Designing a minibinder against an actinomycete signal peptidase I

A tryptophan on a loop of the target is the most distinctive residue of this site, offering a broad aromatic face to a binder. The target is signal peptidase I from Actinomycetes, possibly a single domain of it, and the binder is a helical protein of 73 residues. All structures and outcomes here were computed predictions, not laboratory measurements.

Target sequence: MSGNIYVGNAGKDAPLDSGWLLGHFKAADDPRHTDAVEVKWGIHPQGDERLEWVRGDERTALLVLVSGRFRMEFPERSVLLEKQGDYVVWGPGVDHSWFAEEESVLVTVRWPSVSGYAVARE

Starting binder: QIYHFPDEAAALRLVQEVYRASGGDLDAAVAVYRDIKANSPRKQAEMFLLALRAYAEGRGDDMDRLSRLLDDV

In the starting model, the binder's second and third helices met the target loop from D48 to E52. Its fourth helix lay against the target's W20, F25 and S115, and its tail reached the target's strands. Each step mutated the best binder so far, called the reference.

Step 1. R42P with R68K gave a large predicted loss, and the complex could not be modelled with confidence. In the reference, binder R42 formed a salt bridge with target E49 and hydrogen-bonded to the backbone of target L51, while binder R68 lay against target W20 and F25. Proline lacks charge and can disrupt a helix, and lysine lacks arginine's flat guanidinium group, so either could have been responsible.

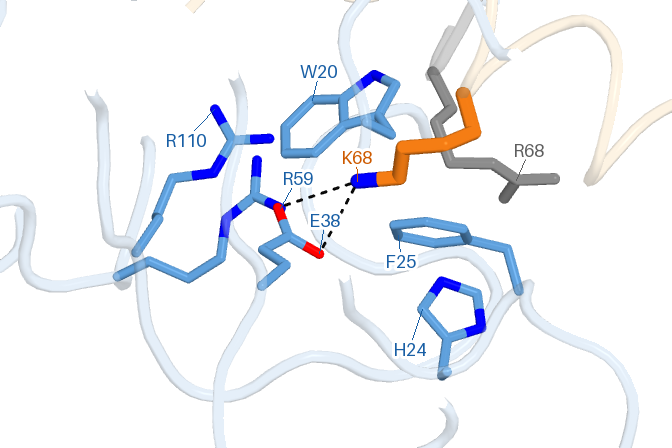
R68K near target W20, H24 and F25, with the old side chain in gray, the new one in orange and target residues in blue. The close-ups each come from a single predicted structure, whose polar contacts are dashed; some don't hold up in repeat predictions, and the text doesn't count them.

Step 2. Y33V with R68K underperformed badly in silico, leaving no reliable placement. Binder Y33, on the second helix, had rested on target L51. The shorter valine may not have reached that leucine, but its effect could not be separated from that of R68K.

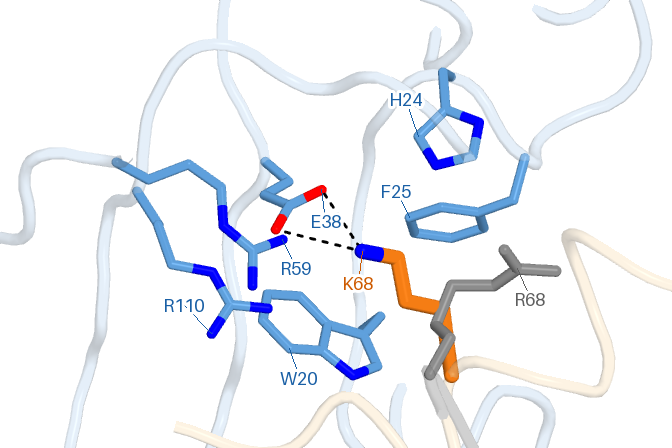
R68K beside target W20, F25 and E38.

Step 3. E46K with R53Y was computed to be about neutral and was not kept. On the third helix, E46 had only grazed target L51, whereas K46 lay against target E52. Position 53 exchanged its salt bridge with E52 for tyrosine packing on target R121. The changes may have offset each other, since a positive charge stayed near E52.

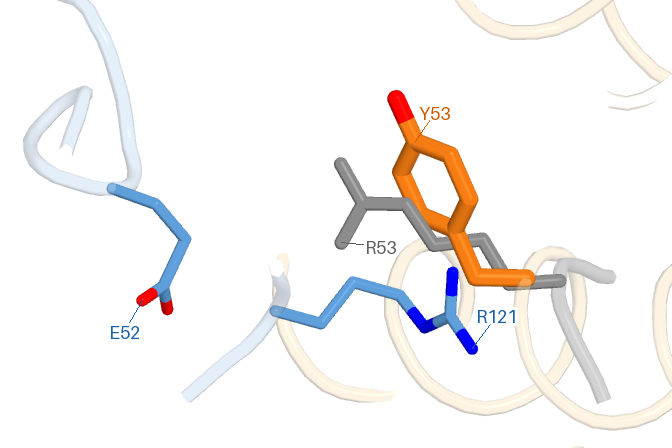
R53Y with target E52 and R121.

Step 4. For D64E with R68K, the predicted effect was strongly negative, and the binder's position became uncertain. Binder D64, on the fourth helix, had touched target S115 and hydrogen-bonded to the backbone of target G116. Glutamate keeps the charge but extends it by a carbon, which could spoil that geometry, although R68K again confounded the comparison.

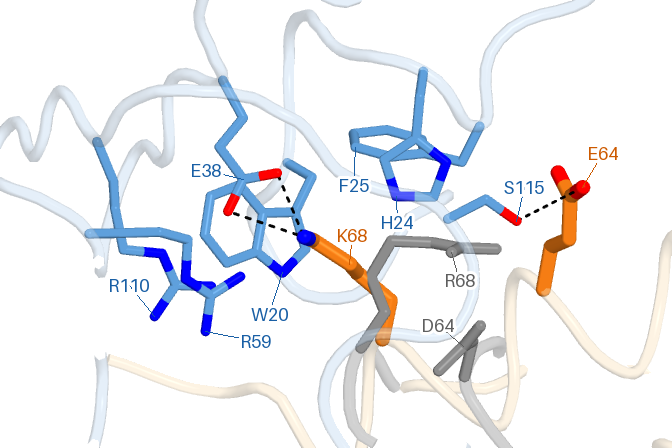
R68K and D64E with target W20, F25 and S115.

Step 5. With R42I and E46Q, predicted binding was weaker. Both new side chains packed against target L51, and binder V73 picked up target L63. Isoleucine, however, could make neither the salt bridge to target E49 nor the hydrogen bond to the L51 backbone, suggesting that nonpolar contact did not replace arginine's polar interactions.

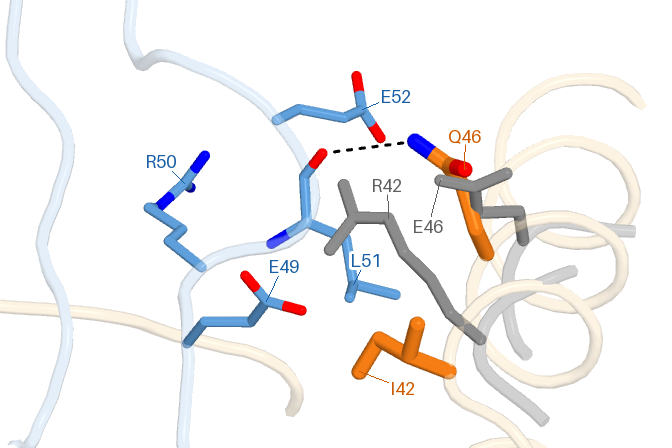
R42I and E46Q beside target E49 to E52.

Step 6. R42Y with E46R was computed to be highly unfavorable and yielded no dependable complex. Tyrosine removed the charge that had paired with target E49. An arginine one helical turn along, at a position that had scarcely met target L51, apparently did not substitute for it.

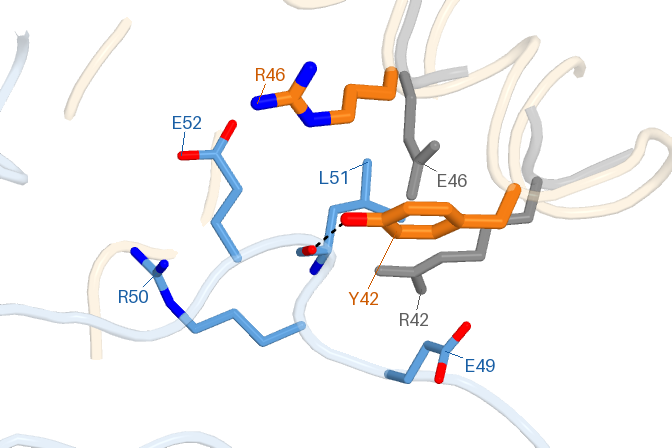
R42Y and E46R beside target E49 to E52.

Step 7. D64F with R68H produced a large predicted loss, without a trustworthy binding mode. Phenylalanine's side chain cannot hydrogen-bond to the backbone of target G116. Histidine is shorter than arginine and mostly uncharged, so it may have suited the rings of target W20 and F25 less well.

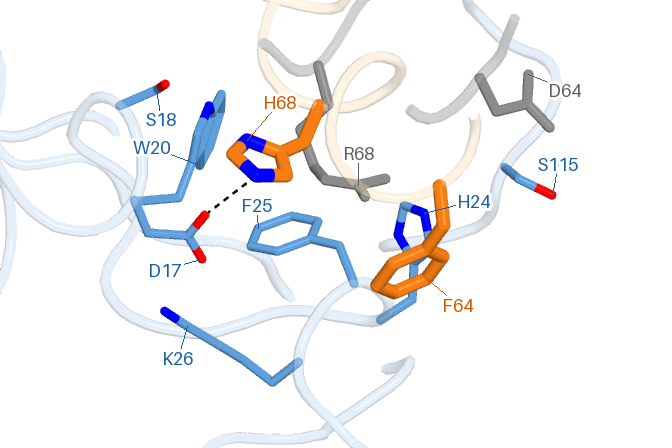
R68H and D64F with target W20, F25 and S115.

Step 8. R68K with D71V fell far short of the reference in silico, with the docking left unresolved. Binder D71, in the tail, had only brushed target K40 and R50, though its negative charge may have complemented them. The recurrence of large losses with different partners cast suspicion on R68K, without isolating it.

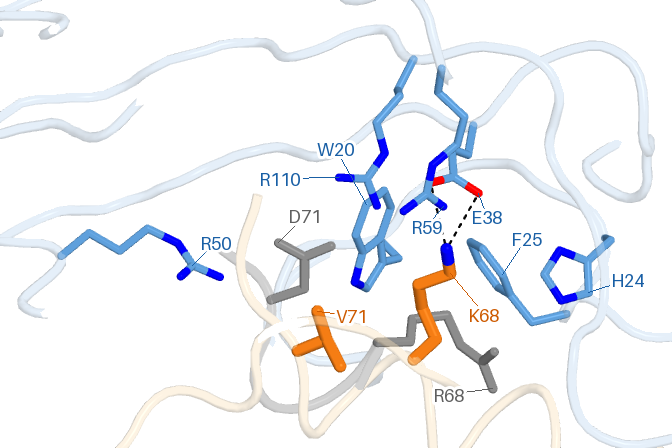
R68K and D71V with target W20, F25 and R50.

Step 9. L49R with D64T had a strongly negative predicted effect, and no credible complex emerged. Binder L49 had lain at the fringe of target L51 and E52, and arginine replaced its nonpolar side chain with a long charged one. Threonine may also have been a poor stand-in for the aspartate that bonded to target G116.

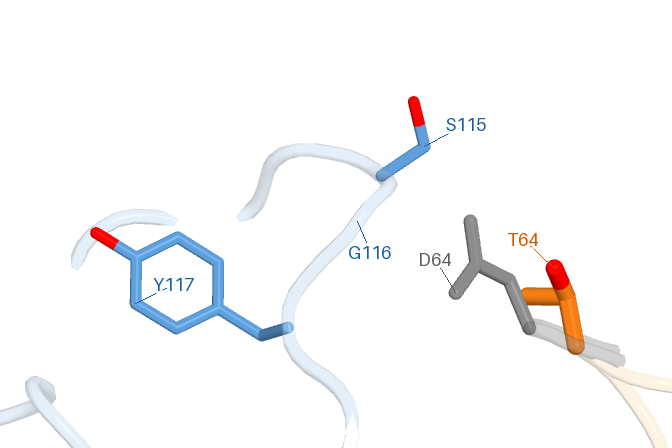
D64T, laid onto the earlier design's pose, with target S115, G116 and Y117.

Step 10. R42M with V73I underperformed in silico. Methionine lay against target E49 and L51 but lost arginine's salt bridge and hydrogen bond. At the binder's tip, isoleucine added contact with target K40 and W90, while the backbone hydrogen bond to target W98 disappeared. Binder E46 also settled against target L51. As in step 5, extra packing seemed not to repay lost polar bonds.

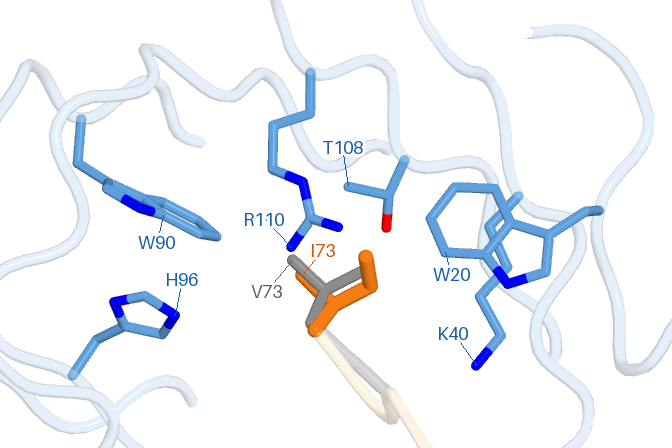
V73I among target W20, K40, W90 and T108.

Step 11. Predicted binding was much weaker with R53K and R68Y, and the binder found no well-defined position. Lysine retained the charge that had paired with target E52. Tyrosine was the more drastic change, replacing a flexible cation with a rigid neutral ring at target W20 and F25.

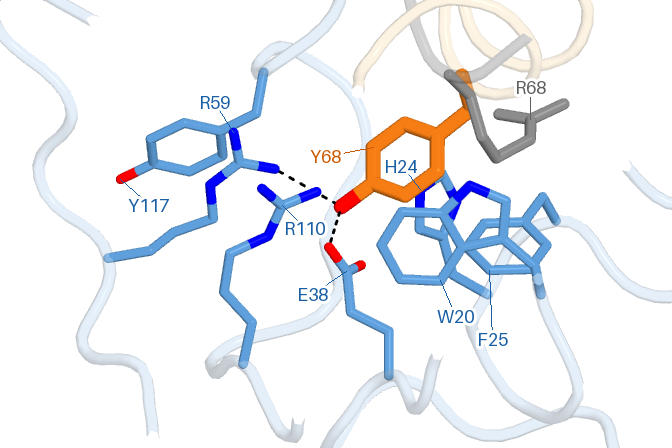
R68Y with target W20, H24 and F25.

Step 12. K37R with R68Y brought a large predicted loss and an unreliable model. Binder K37, on the second helix, had formed a salt bridge with target D48, bonded to the backbone of target E49 and touched target L51. Arginine preserved the charge, so R68Y was the likelier cause, though the bulkier group at 37 could have contributed.

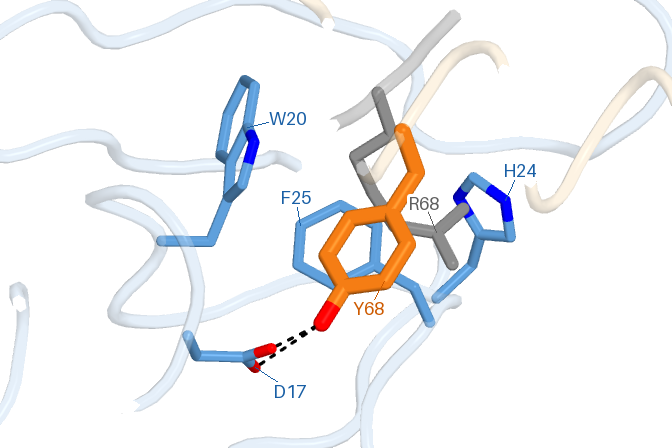
R68Y near target D17, W20, H24 and F25.

Step 13. D64E with R68Y was computed to be very unfavorable, again with no convincing placement. The pair altered both of the fourth helix's attachments, at target G116 and at target W20 and F25. Lysine, histidine and tyrosine at 68 had all accompanied large losses, consistent with a preference for arginine against those rings.

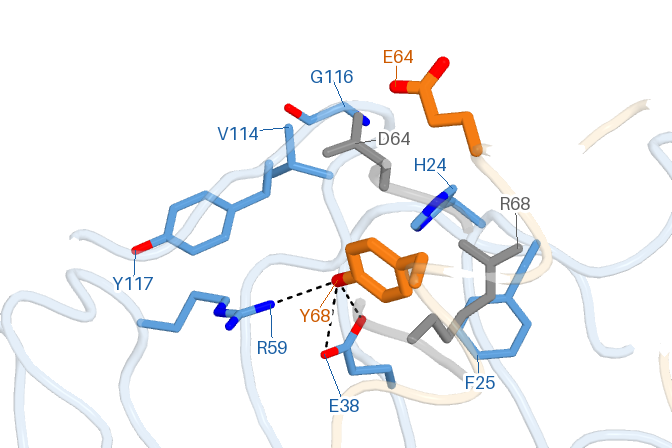
R68Y and D64E with target F25, G116 and Y117.

Step 14. D61E with M63V underperformed by a wide margin in silico, and the complex was poorly defined. Neither D61, in a binder loop, nor M63, on the fourth helix, had consistently touched the target, so contacts did not explain the result. A disturbance at the start of that helix was one possibility.

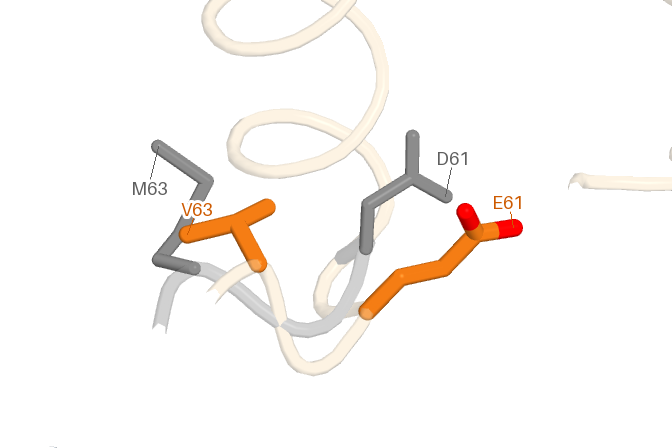
M63V and D61E, with no target residue close enough to be drawn.

Step 15. For D71N with V73N, the predicted effect was negative. N71 gained a hydrogen bond and packing with target K40, and binder M63 met target A118. N73 kept the backbone bond to target W98 but lost the one to target R50, along with valine's packing on target W20 and T108. A polar side chain may have been ill suited to this aromatic recess.

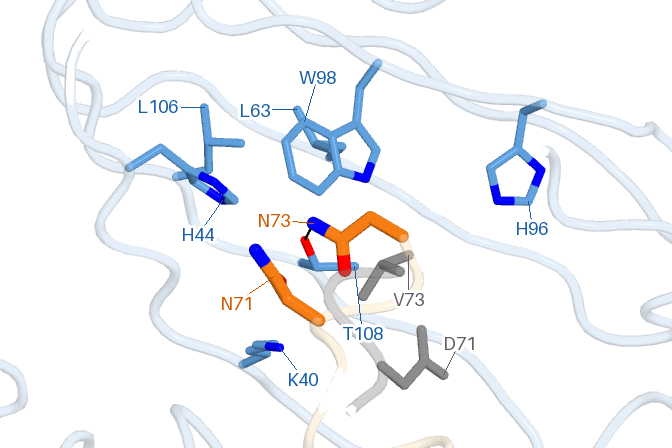
V73N and D71N with target K40, L63, W98 and T108.

Step 16. R34G with D72A was a large predicted loss that left the binding mode in doubt. Glycine removed the hydrogen bond from binder R34 to target S18 and may have loosened the second helix. Alanine removed a negative charge that had lain at the edge of target K40 and R50.

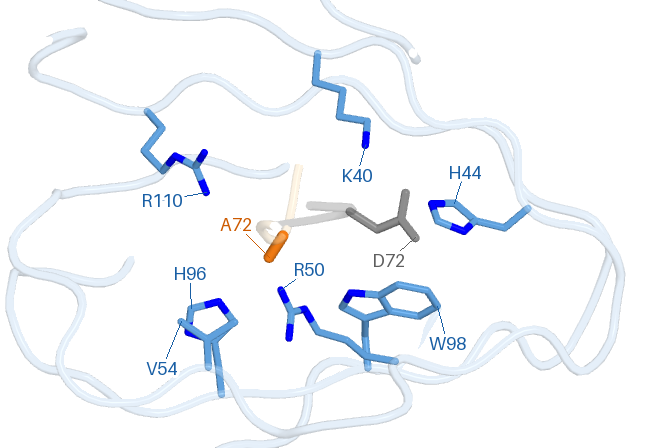
D72A, laid onto the earlier design's pose, with target K40, R50 and R110.

Step 17. I2V with G58A far outperformed the reference in silico, and both mutations were carried forward. Neither position, near the N terminus or on the third helix, held a lasting target contact before or after. The tail nevertheless shifted: binder D71 packed on target R50 and made backbone hydrogen bonds to it and to target W98, while binder V73 gave up its bond to R50 and its contact with target T108. Alanine favors helices more than glycine does and may have steadied the fold, but neither mutation was tested alone.

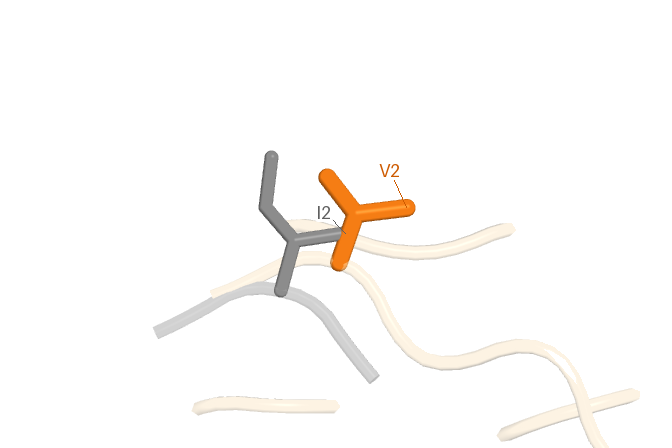
I2V, with no target residue close enough to be drawn.

Step 18. E46Q with L69K gave a predicted gain over the step 17 design and became the reference. Glutamine kept the packing on target L51 and added a hydrogen bond to its backbone, which an amide can donate and a carboxylate cannot. On the fourth helix, K69 rested on target S18, which leucine had only skimmed. Binder R42 gained packing on target E49, while binder K37 lost contact with L51 and binder V73 with target F70 and W90. E46Q had also appeared in the step 5 loss, which pointed toward R42I there, but credit here remained shared.

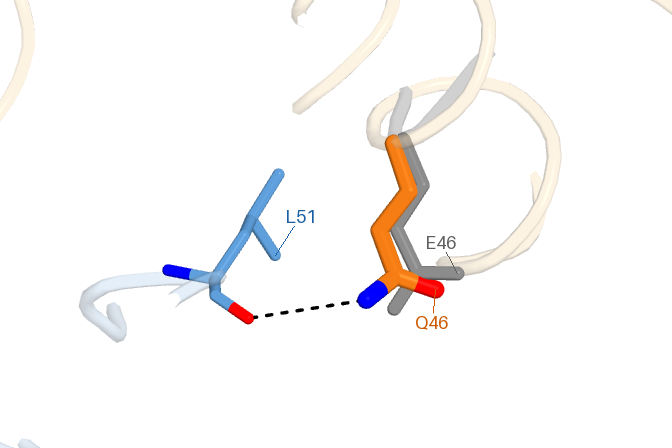
E46Q beside target L51.

The best design carried I2V, E46Q, G58A and L69K. It far outperformed the starting binder in silico, and its interface was modelled with confidence.

Final binder: QVYHFPDEAAALRLVQEVYRASGGDLDAAVAVYRDIKANSPRKQAQMFLLALRAYAEARGDDMDRLSRKLDDV

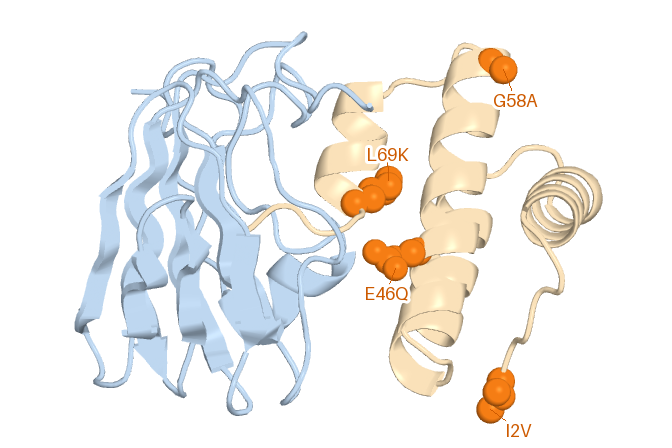
The final complex, with the target in pale blue, the binder in pale orange and the side chains that differ from the start as orange spheres.

Because mutations came in pairs, the preferences at single positions are inferences. At the target's acidic loop, the predictions favor positive charges: binder K37 for D48, R42 for E49 and R53 for E52, although 53 appeared more tolerant and lay near the like-charged target R121. They also favor surrounding target L51 with binder Y33, L49 and Q46, whose amide bonds to its backbone.

On the fourth helix, the predictions favor R68 against target W20 and F25, the short acidic D64 against the backbone of target G116 to A118, and K69 beside target S18. In the tail, they favor D71 with its backbone bonded to target R50 and W98, an acidic D72 paired with target R50 and R110, and a small nonpolar V73 against target L63 and W98. They weigh against replacing binder R42, D64 or R68, even with similar residues, against trading polar bonds for packing alone, and against assuming that positions away from the interface are free to change.